User: The target is a bacterial trigger factor ribosome-binding domain-containing protein.

Target sequence: MIDIEFKLNGRKVRPNDIANELERAMLKQVQDNIAEKLRGIRDPETGEAPKVTVKGRGLNDLSFEVSGSEALVAEVKRRLS

Starting nanobody, numbered sequentially: QVQLVESGGGLVQPGRSLRLSCAASGYTISGNISAWYRQAPGKQRELVASIFTDGGAAYADSVKGRFTISRDNGKNTVYLQMNSLKPEDTAVYYCNVNFGKYWGQGTQVTVSS

Co-folded model of the target and the binder:
């Protein structure tokens, strides 16, 4: 299972904790879209699924951070582009 | 290169309808989340509607029941149908694809009597 974490304005958040219905639905869809695009991927050096951190000030300012081998990072960036 | 081009804005009277289009080139919108934002003078840009990869949609409370977001994958285009327009809907409307990654230039919608 892919581990996806959100940090908005430097604070760790979960989609279910967001009160605004539209923003919550959007973050849930971001989470699902990332999971779909990264399905099956494993770090060729460790065999582990990627850990992805989604960062930003808001929904119109999201970027992605992934940890792992250079090969994993490159493939994740390719799939999420 | 990716381009998103909005069209369909204009000046209309309250109660009328407009349909905005966002035609994408250089990027396939199917498989990606698309959204419409708007920005009124002196205000922050706000999320209005989003359409998801499975075709589901979500809306801001202020437009629920009046606006409909849709997508035509064959034309690589996202739409916003805006019915029962109010002066409060006056704004520049922006198309966005892929979580804020790609933006159009905006199209002006003015609702005034």
């Amino acid at each position: 299972m892919i581990d996806i974490e959100f940090k908005l304005n430097g604070r760790k958040v979960r989609p279910n904790d967001i009160a605004n219905e539209l923003e919550r639905a959007m973050l849930k869809q971001v989470q699902d879209n990332i999971a779909e695009k990264l399905r099956g991927i494993r770090d060729p050096e460790t065999g582990e699924a990627p850990k992805v951190t989604v960062k930003g000030r808001g929904l119109n300012d999201l970027s992605f951070e992934v940890s792992g081998s250079e090969a994993l990072v490159a493939e994740v960036k390719r799939r999420l582009s | 290169q990716v381009q998103l081009v909005e069209s369909g804005g204009g000046l209309v009277q309250p109660g009328r309808s407009l349909r905005l289009s966002c035609a994408a080139s250089g990027y396939t919108i199917s498989g990606n989340i698309s959204a419409w934002y708007r920005q009124a003078p002196g205000k922050q840009r706000e999320l209005v509607a989003s359409i998801f990869t499975d075709g589901g949609a979500a809306y801001a409370d202020s437009v629920k029941g009046r606006f409909t977001i849709s997508r035509d994958n064959g034309k690589n285009t996202v739409y916003l149908q805006m019915n029962s327009l109010k002066p409060e809907d006056t704004a520049v409307y922006y198309c966005n694809v892929n979580f804020g990654k790609y933006w159009g230039q905006g199209t002006q919608v003015t609702v005034s009597s």

Expert: Every structure and outcome here is a computed prediction, not a laboratory measurement.

User: Does T53→Y, in the binder's CDR2, cost us any binding?

Expert: Yes, predicted binding drops. T53 only grazes the target's N33, and the tyrosine variant has no reliable pose. The ring may be too bulky here. We keep the starting design.

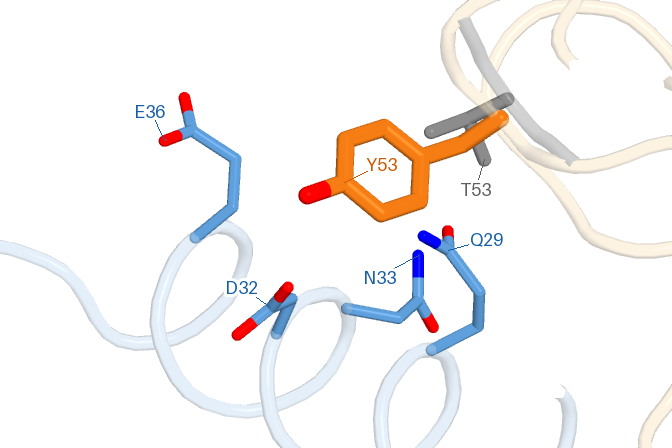
T53→Y near target Q29, D32, N33 and E36, with the old side chain gray, the new one orange and target residues blue. Each close-up shows one of several predicted models, with close polar atoms joined by dashes; some don't hold up in repeat predictions, and the text doesn't count them.

User: Is the binder improved by I51→Q in CDR2 with K101→S in CDR3?

Expert: It appears so in the prediction, and both carry forward. Neither new residue holds a steady contact, and K101 only brushed the target's S81. However, binder N98 gains hydrogen bonds to the target's K37 and L80 backbone, while binder F99 leaves target L62. The loop may settle differently, but neither substitution can be credited alone.

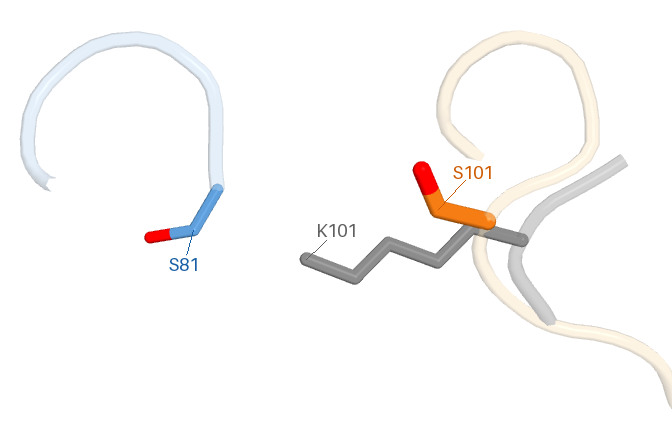
K101→S near target S81.

User: Does Y27→G in CDR1, together with N98→S in CDR3, weaken binding?

Expert: Yes, it is predicted to, so both are discarded. Y27 rested against the target's S81, and N98 bonded to target K37 and L80. The variant has no dependable pose. Serine may be too short for those bonds, though glycine could also loosen CDR1.

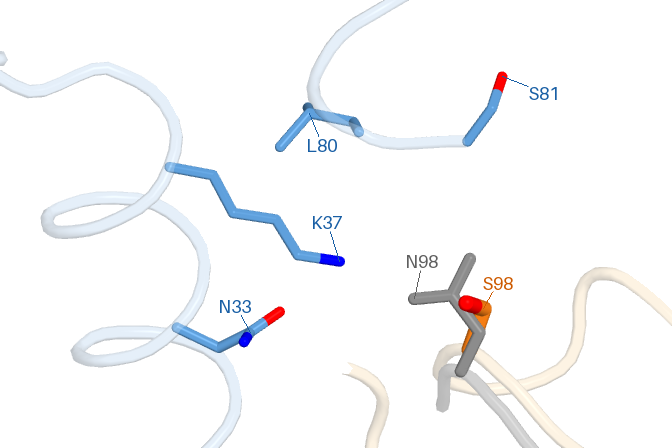
N98→S near target N33, K37, L80 and S81.

User: Do G100→L and Y102→R, both in CDR3, cost anything?

Expert: No, they gain predicted binding and join the best design so far. G100 had no steady contact, whereas leucine lies against the target's S63 and F64, plausibly burying hydrophobic surface on that strand. Position 102 skims target S81 either way. Binder Y27 also gains a hydrogen bond to target K37, and binder R45 and S101 engage target N60. The credit belongs to the pair.

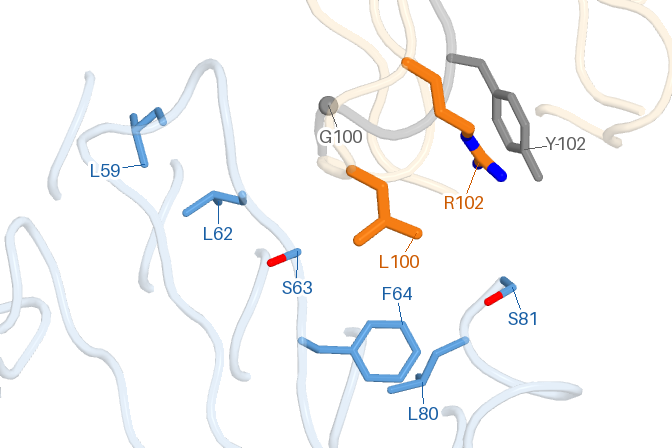
G100→L and Y102→R near target L62, S63, F64 and S81.

User: Do Y59→W in CDR2 and F99→S in CDR3 improve on that?

Expert: It appears not; predicted binding worsens sharply, with no convincing pose. Y59 hardly reached the target's L22, but F99 nestled against target V30, I34 and L62. Losing that hydrophobic contact is the likelier cause, though this step cannot separate the two.

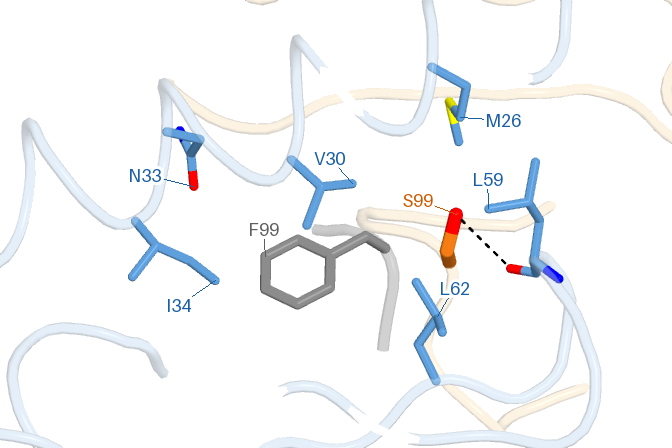
F99→S near target V30, I34 and L62.

User: Does F99→D on its own weaken binding?

Expert: Yes, greatly, according to the prediction, and no trustworthy pose emerges. Aspartate removes the ring and offers a charge to the target's V30, I34 and L62, which cannot compensate it for losing water. F99 stays.

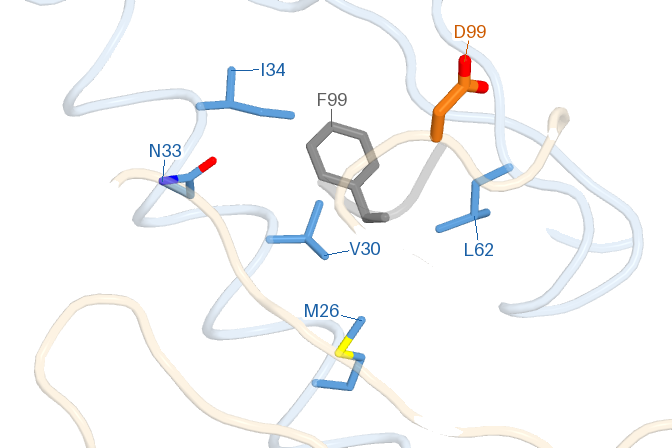
F99→D, laid onto the earlier design's pose, near target V30, I34 and L62.

User: Is there a cost to Y59→M?

Expert: No cost; predicted binding holds. Methionine, like tyrosine, just skims the target's L22, so this position seems to contribute little. With nothing gained, Y59 remains.

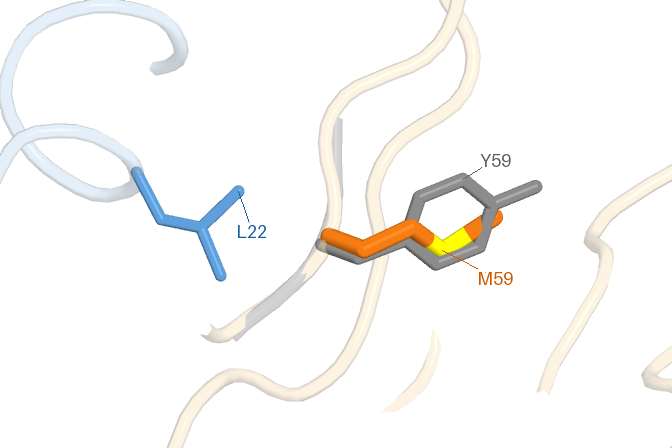
Y59→M near target L22.

User: Is the design improved by Y27→F with S101→D?

Expert: It appears not; modelled binding worsens, and neither is kept. Lacking the hydroxyl, F27 makes no bond to target K37, and it also leaves S81. Binder S101 hydrogen-bonded to the target's N60 and L62 backbone and lay against its D61, while aspartate only grazes L62. Binder L100 slips off target S63 too. Repulsion from the target's D61 is plausible but untested in isolation.

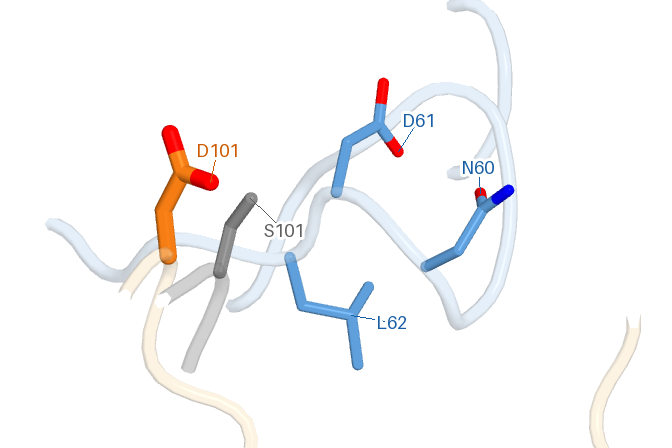
S101→D near target N60, D61 and L62.

User: Does F99→V weaken binding?

Expert: Yes, the predicted loss is large, so it is rejected. Valine touches the target's M26 and V30 but misses I34 and L62. Binder Y27 loses its bond to target K37, and binder S101 its contacts with target N60 and D61. Hydrophobicity alone seems insufficient: the patch probably needs phenylalanine's reach.

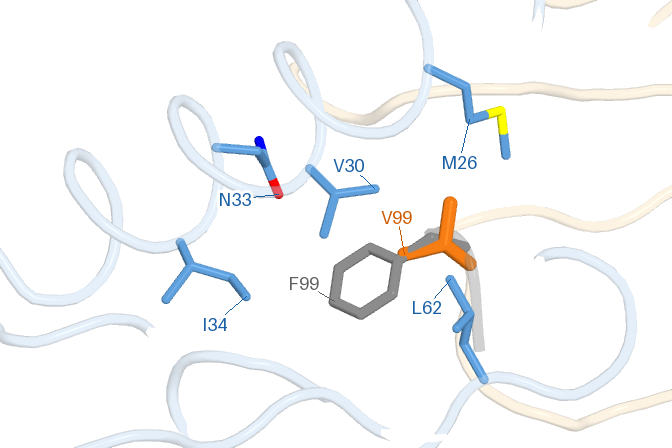
F99→V near target M26, V30, I34 and L62.

User: Do we give up any binding with Y27→V?

Expert: No, predicted binding rises, and V27 enters the best design so far. Tyrosine bonded to the target's K37 and leaned on S81, while valine has no steady contact. The contacts do not explain the gain, but they suggest those tyrosine interactions were dispensable.

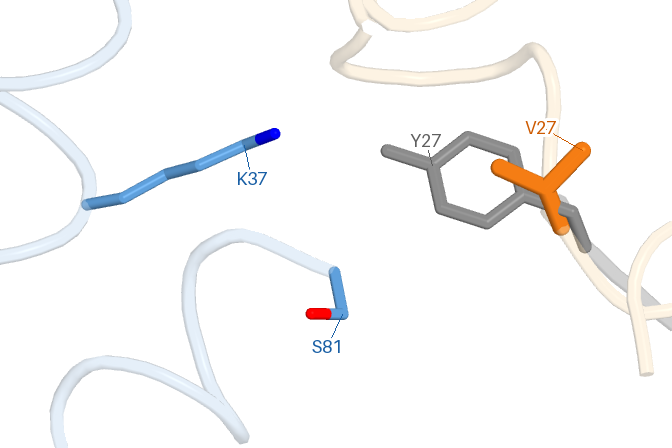
Y27→V near target K37 and S81.

User: Do Y59→F and N98→I make a better binder?

Expert: It appears not; computed binding falls, and both are dropped. Position 59 still grazes the target's L22. I98 trades the hydrogen bonds to target K37 and L80 for packing against M26, V30 and L62. Its neighbors shift: binder G31 bonds to target K37 instead of N33, and binder I33 and L100 leave target M26 and F64, respectively. The added packing may not repay that disruption.

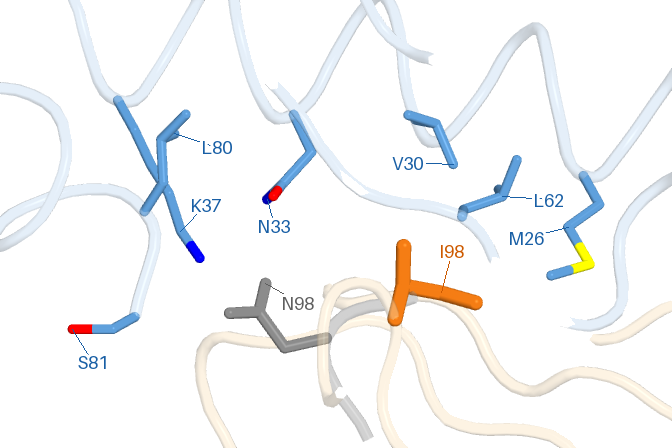
N98→I near target M26, V30, K37, L62 and L80.

User: Does G31→L in CDR1, with R102→Q, weaken binding?

Expert: Yes, severely in the prediction, so neither stays. Position 31 keeps its backbone bond to the target's N33, Q102 loses a faint touch on target S81, and binder framework residue Y37 leaves target L59. These modest changes hardly explain the drop. Glycine may permit a loop shape that leucine resists.

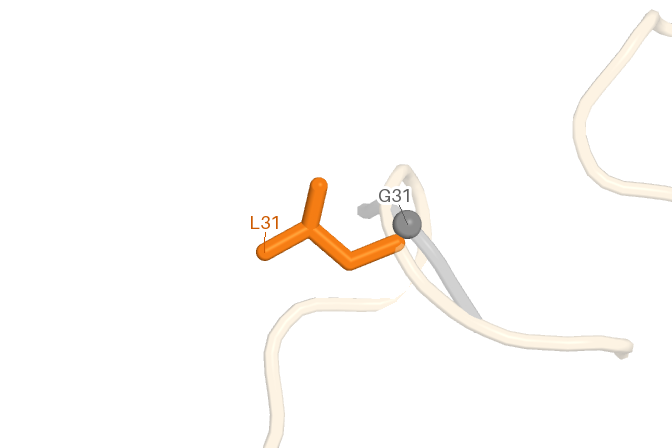
G31→L, with no target residue close enough to draw.

User: Do I33→M in CDR1 and T53→L cost us binding?

Expert: Yes, much of the predicted binding is lost, and we keep neither. Methionine covers the same target residues as isoleucine: M26, Q29 and V30. Leucine presses on the target's N33, which threonine only brushed, and binder G31 loses its bond to that residue. Crowding at 53 would fit the tyrosine result, though M33 may contribute.

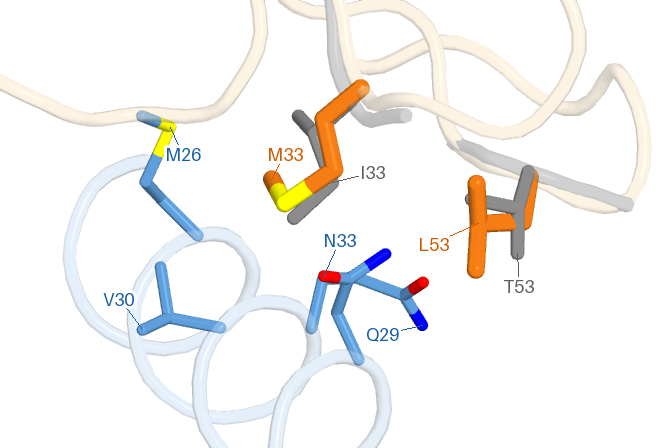
I33→M and T53→L near target M26, Q29, V30 and N33.

User: Is the binder improved by Y59→F alone?

Expert: It appears not; predicted binding is about the same, so Y59 stays. Either ring only skims the target's L22. This points to N98→I as the cause of that pair's decline.

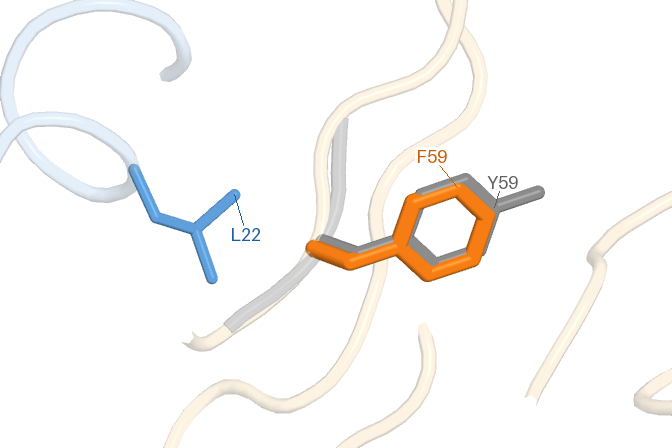
Y59→F near target L22.

User: Does S101→P weaken binding?

Expert: No, modelled binding looks unaffected, and we retain serine. Proline still lies against the target's D61 but cannot donate the hydrogen bonds to its N60 and L62. Binder W103 also loses a bond to target N60, and binder Y37 leaves target L59, while F99 gains packing on target L62. Those bonds seem replaceable, perhaps because proline stiffens the loop.

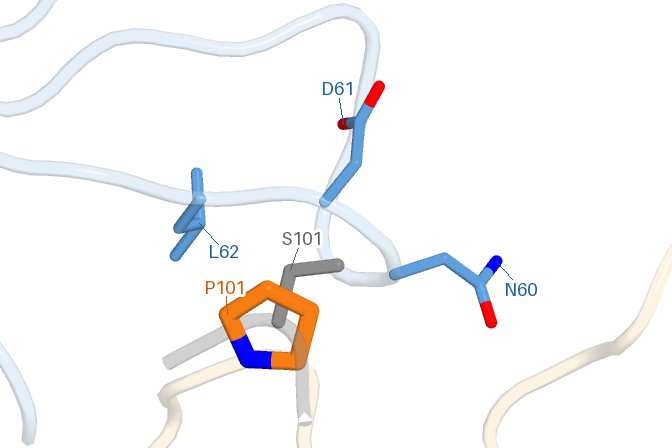
S101→P near target N60, D61 and L62.

User: Is there a price for V27→Y with G31→N?

Expert: Yes, a steep one in predicted binding, so both are set aside. Position 27 has no steady contact either way, and N31 keeps the backbone bond to the target's N33, so contacts offer no explanation. Restoring tyrosine undoes an earlier gain, but both variants lacking G31 fall sharply, hinting that glycine matters.

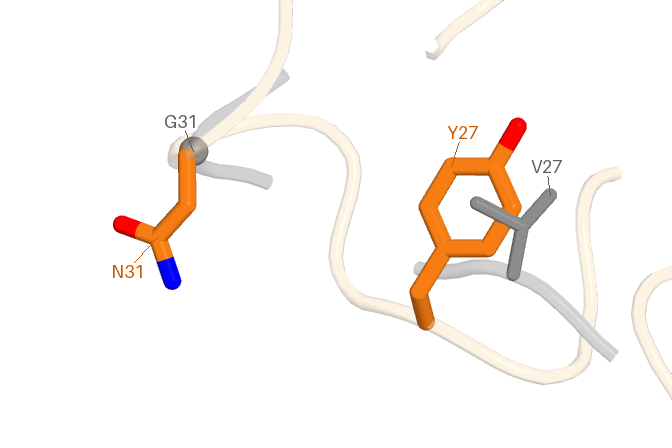
G31→N and V27→Y, with no target residue close enough to draw.

User: Does F52→G, in CDR2, improve the binder?

Expert: It appears so; predicted binding strengthens, giving a new best design so far. The ring lay against the target's A25 and Q29, whereas glycine scarcely reaches Q29. Binder S50 now packs against target M26 and hydrogen-bonds to Q29, and binder I33 shifts from target M26 to N33. Removing the ring probably lets CDR2 sit closer to the helix.

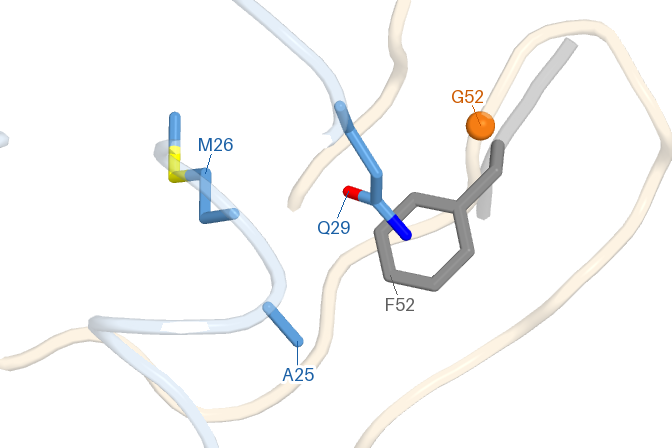
F52→G near target A25, M26 and Q29.

User: Does S50→V, also in CDR2, weaken binding?

Expert: No, predicted binding is essentially unchanged, and S50 stays. Valine keeps the contact with target M26, but the bonds from binder S50 and G56 to target Q29 disappear. Better hydrophobic packing may offset them.

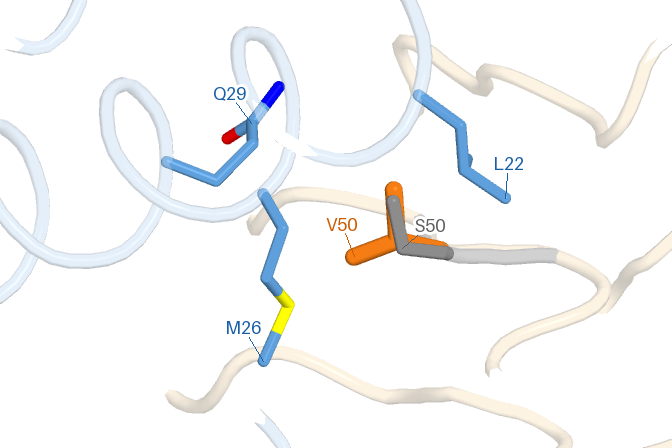
S50→V near target L22, M26 and Q29.

User: Which design is best overall, and what does this target want?

Expert: The best carries Y27→V, I51→Q, F52→G, G100→L, K101→S and Y102→R. It has a confidently modelled interface and is predicted to bind far better than the start.

Final sequence: QVQLVESGGGLVQPGRSLRLSCAASGVTISGNISAWYRQAPGKQRELVASQGTDGGAAYADSVKGRFTISRDNGKNTVYLQMNSLKPEDTAVYYCNVNFLSRWGQGTQVTVSS

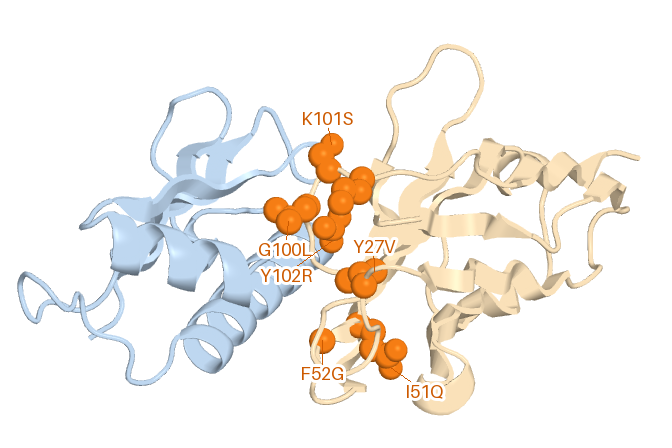
The final complex, with the target pale blue, the binder pale orange and side chains that differ from the start as orange spheres.

The predictions favor a large hydrophobic side chain at binder 99, here phenylalanine, against the target's V30, I34 and L62. They favor polar asparagine at 98, bonding to target K37 and the L80 backbone. Leucine at 100, against target F64, looks useful, though it was only introduced in a pair.

Along the target's helix, they favor glycine at binder 52, leaving room for S50 and I33 near target M26, Q29 and V30, and probably glycine at 31. Valine beats tyrosine at binder 27. The binder's framework supplies Y37 and W103 against target N60, L47 against target L22 and M26, and a salt bridge from K64 to target E21. Binder 50, 59 and 101 tolerate some variation.

The predictions argue against small or charged residues at binder 99 and bulk at 52 or 53. Less certainly, they disfavor replacing N98 or G31, or placing an acid at 101 beside the target's D61.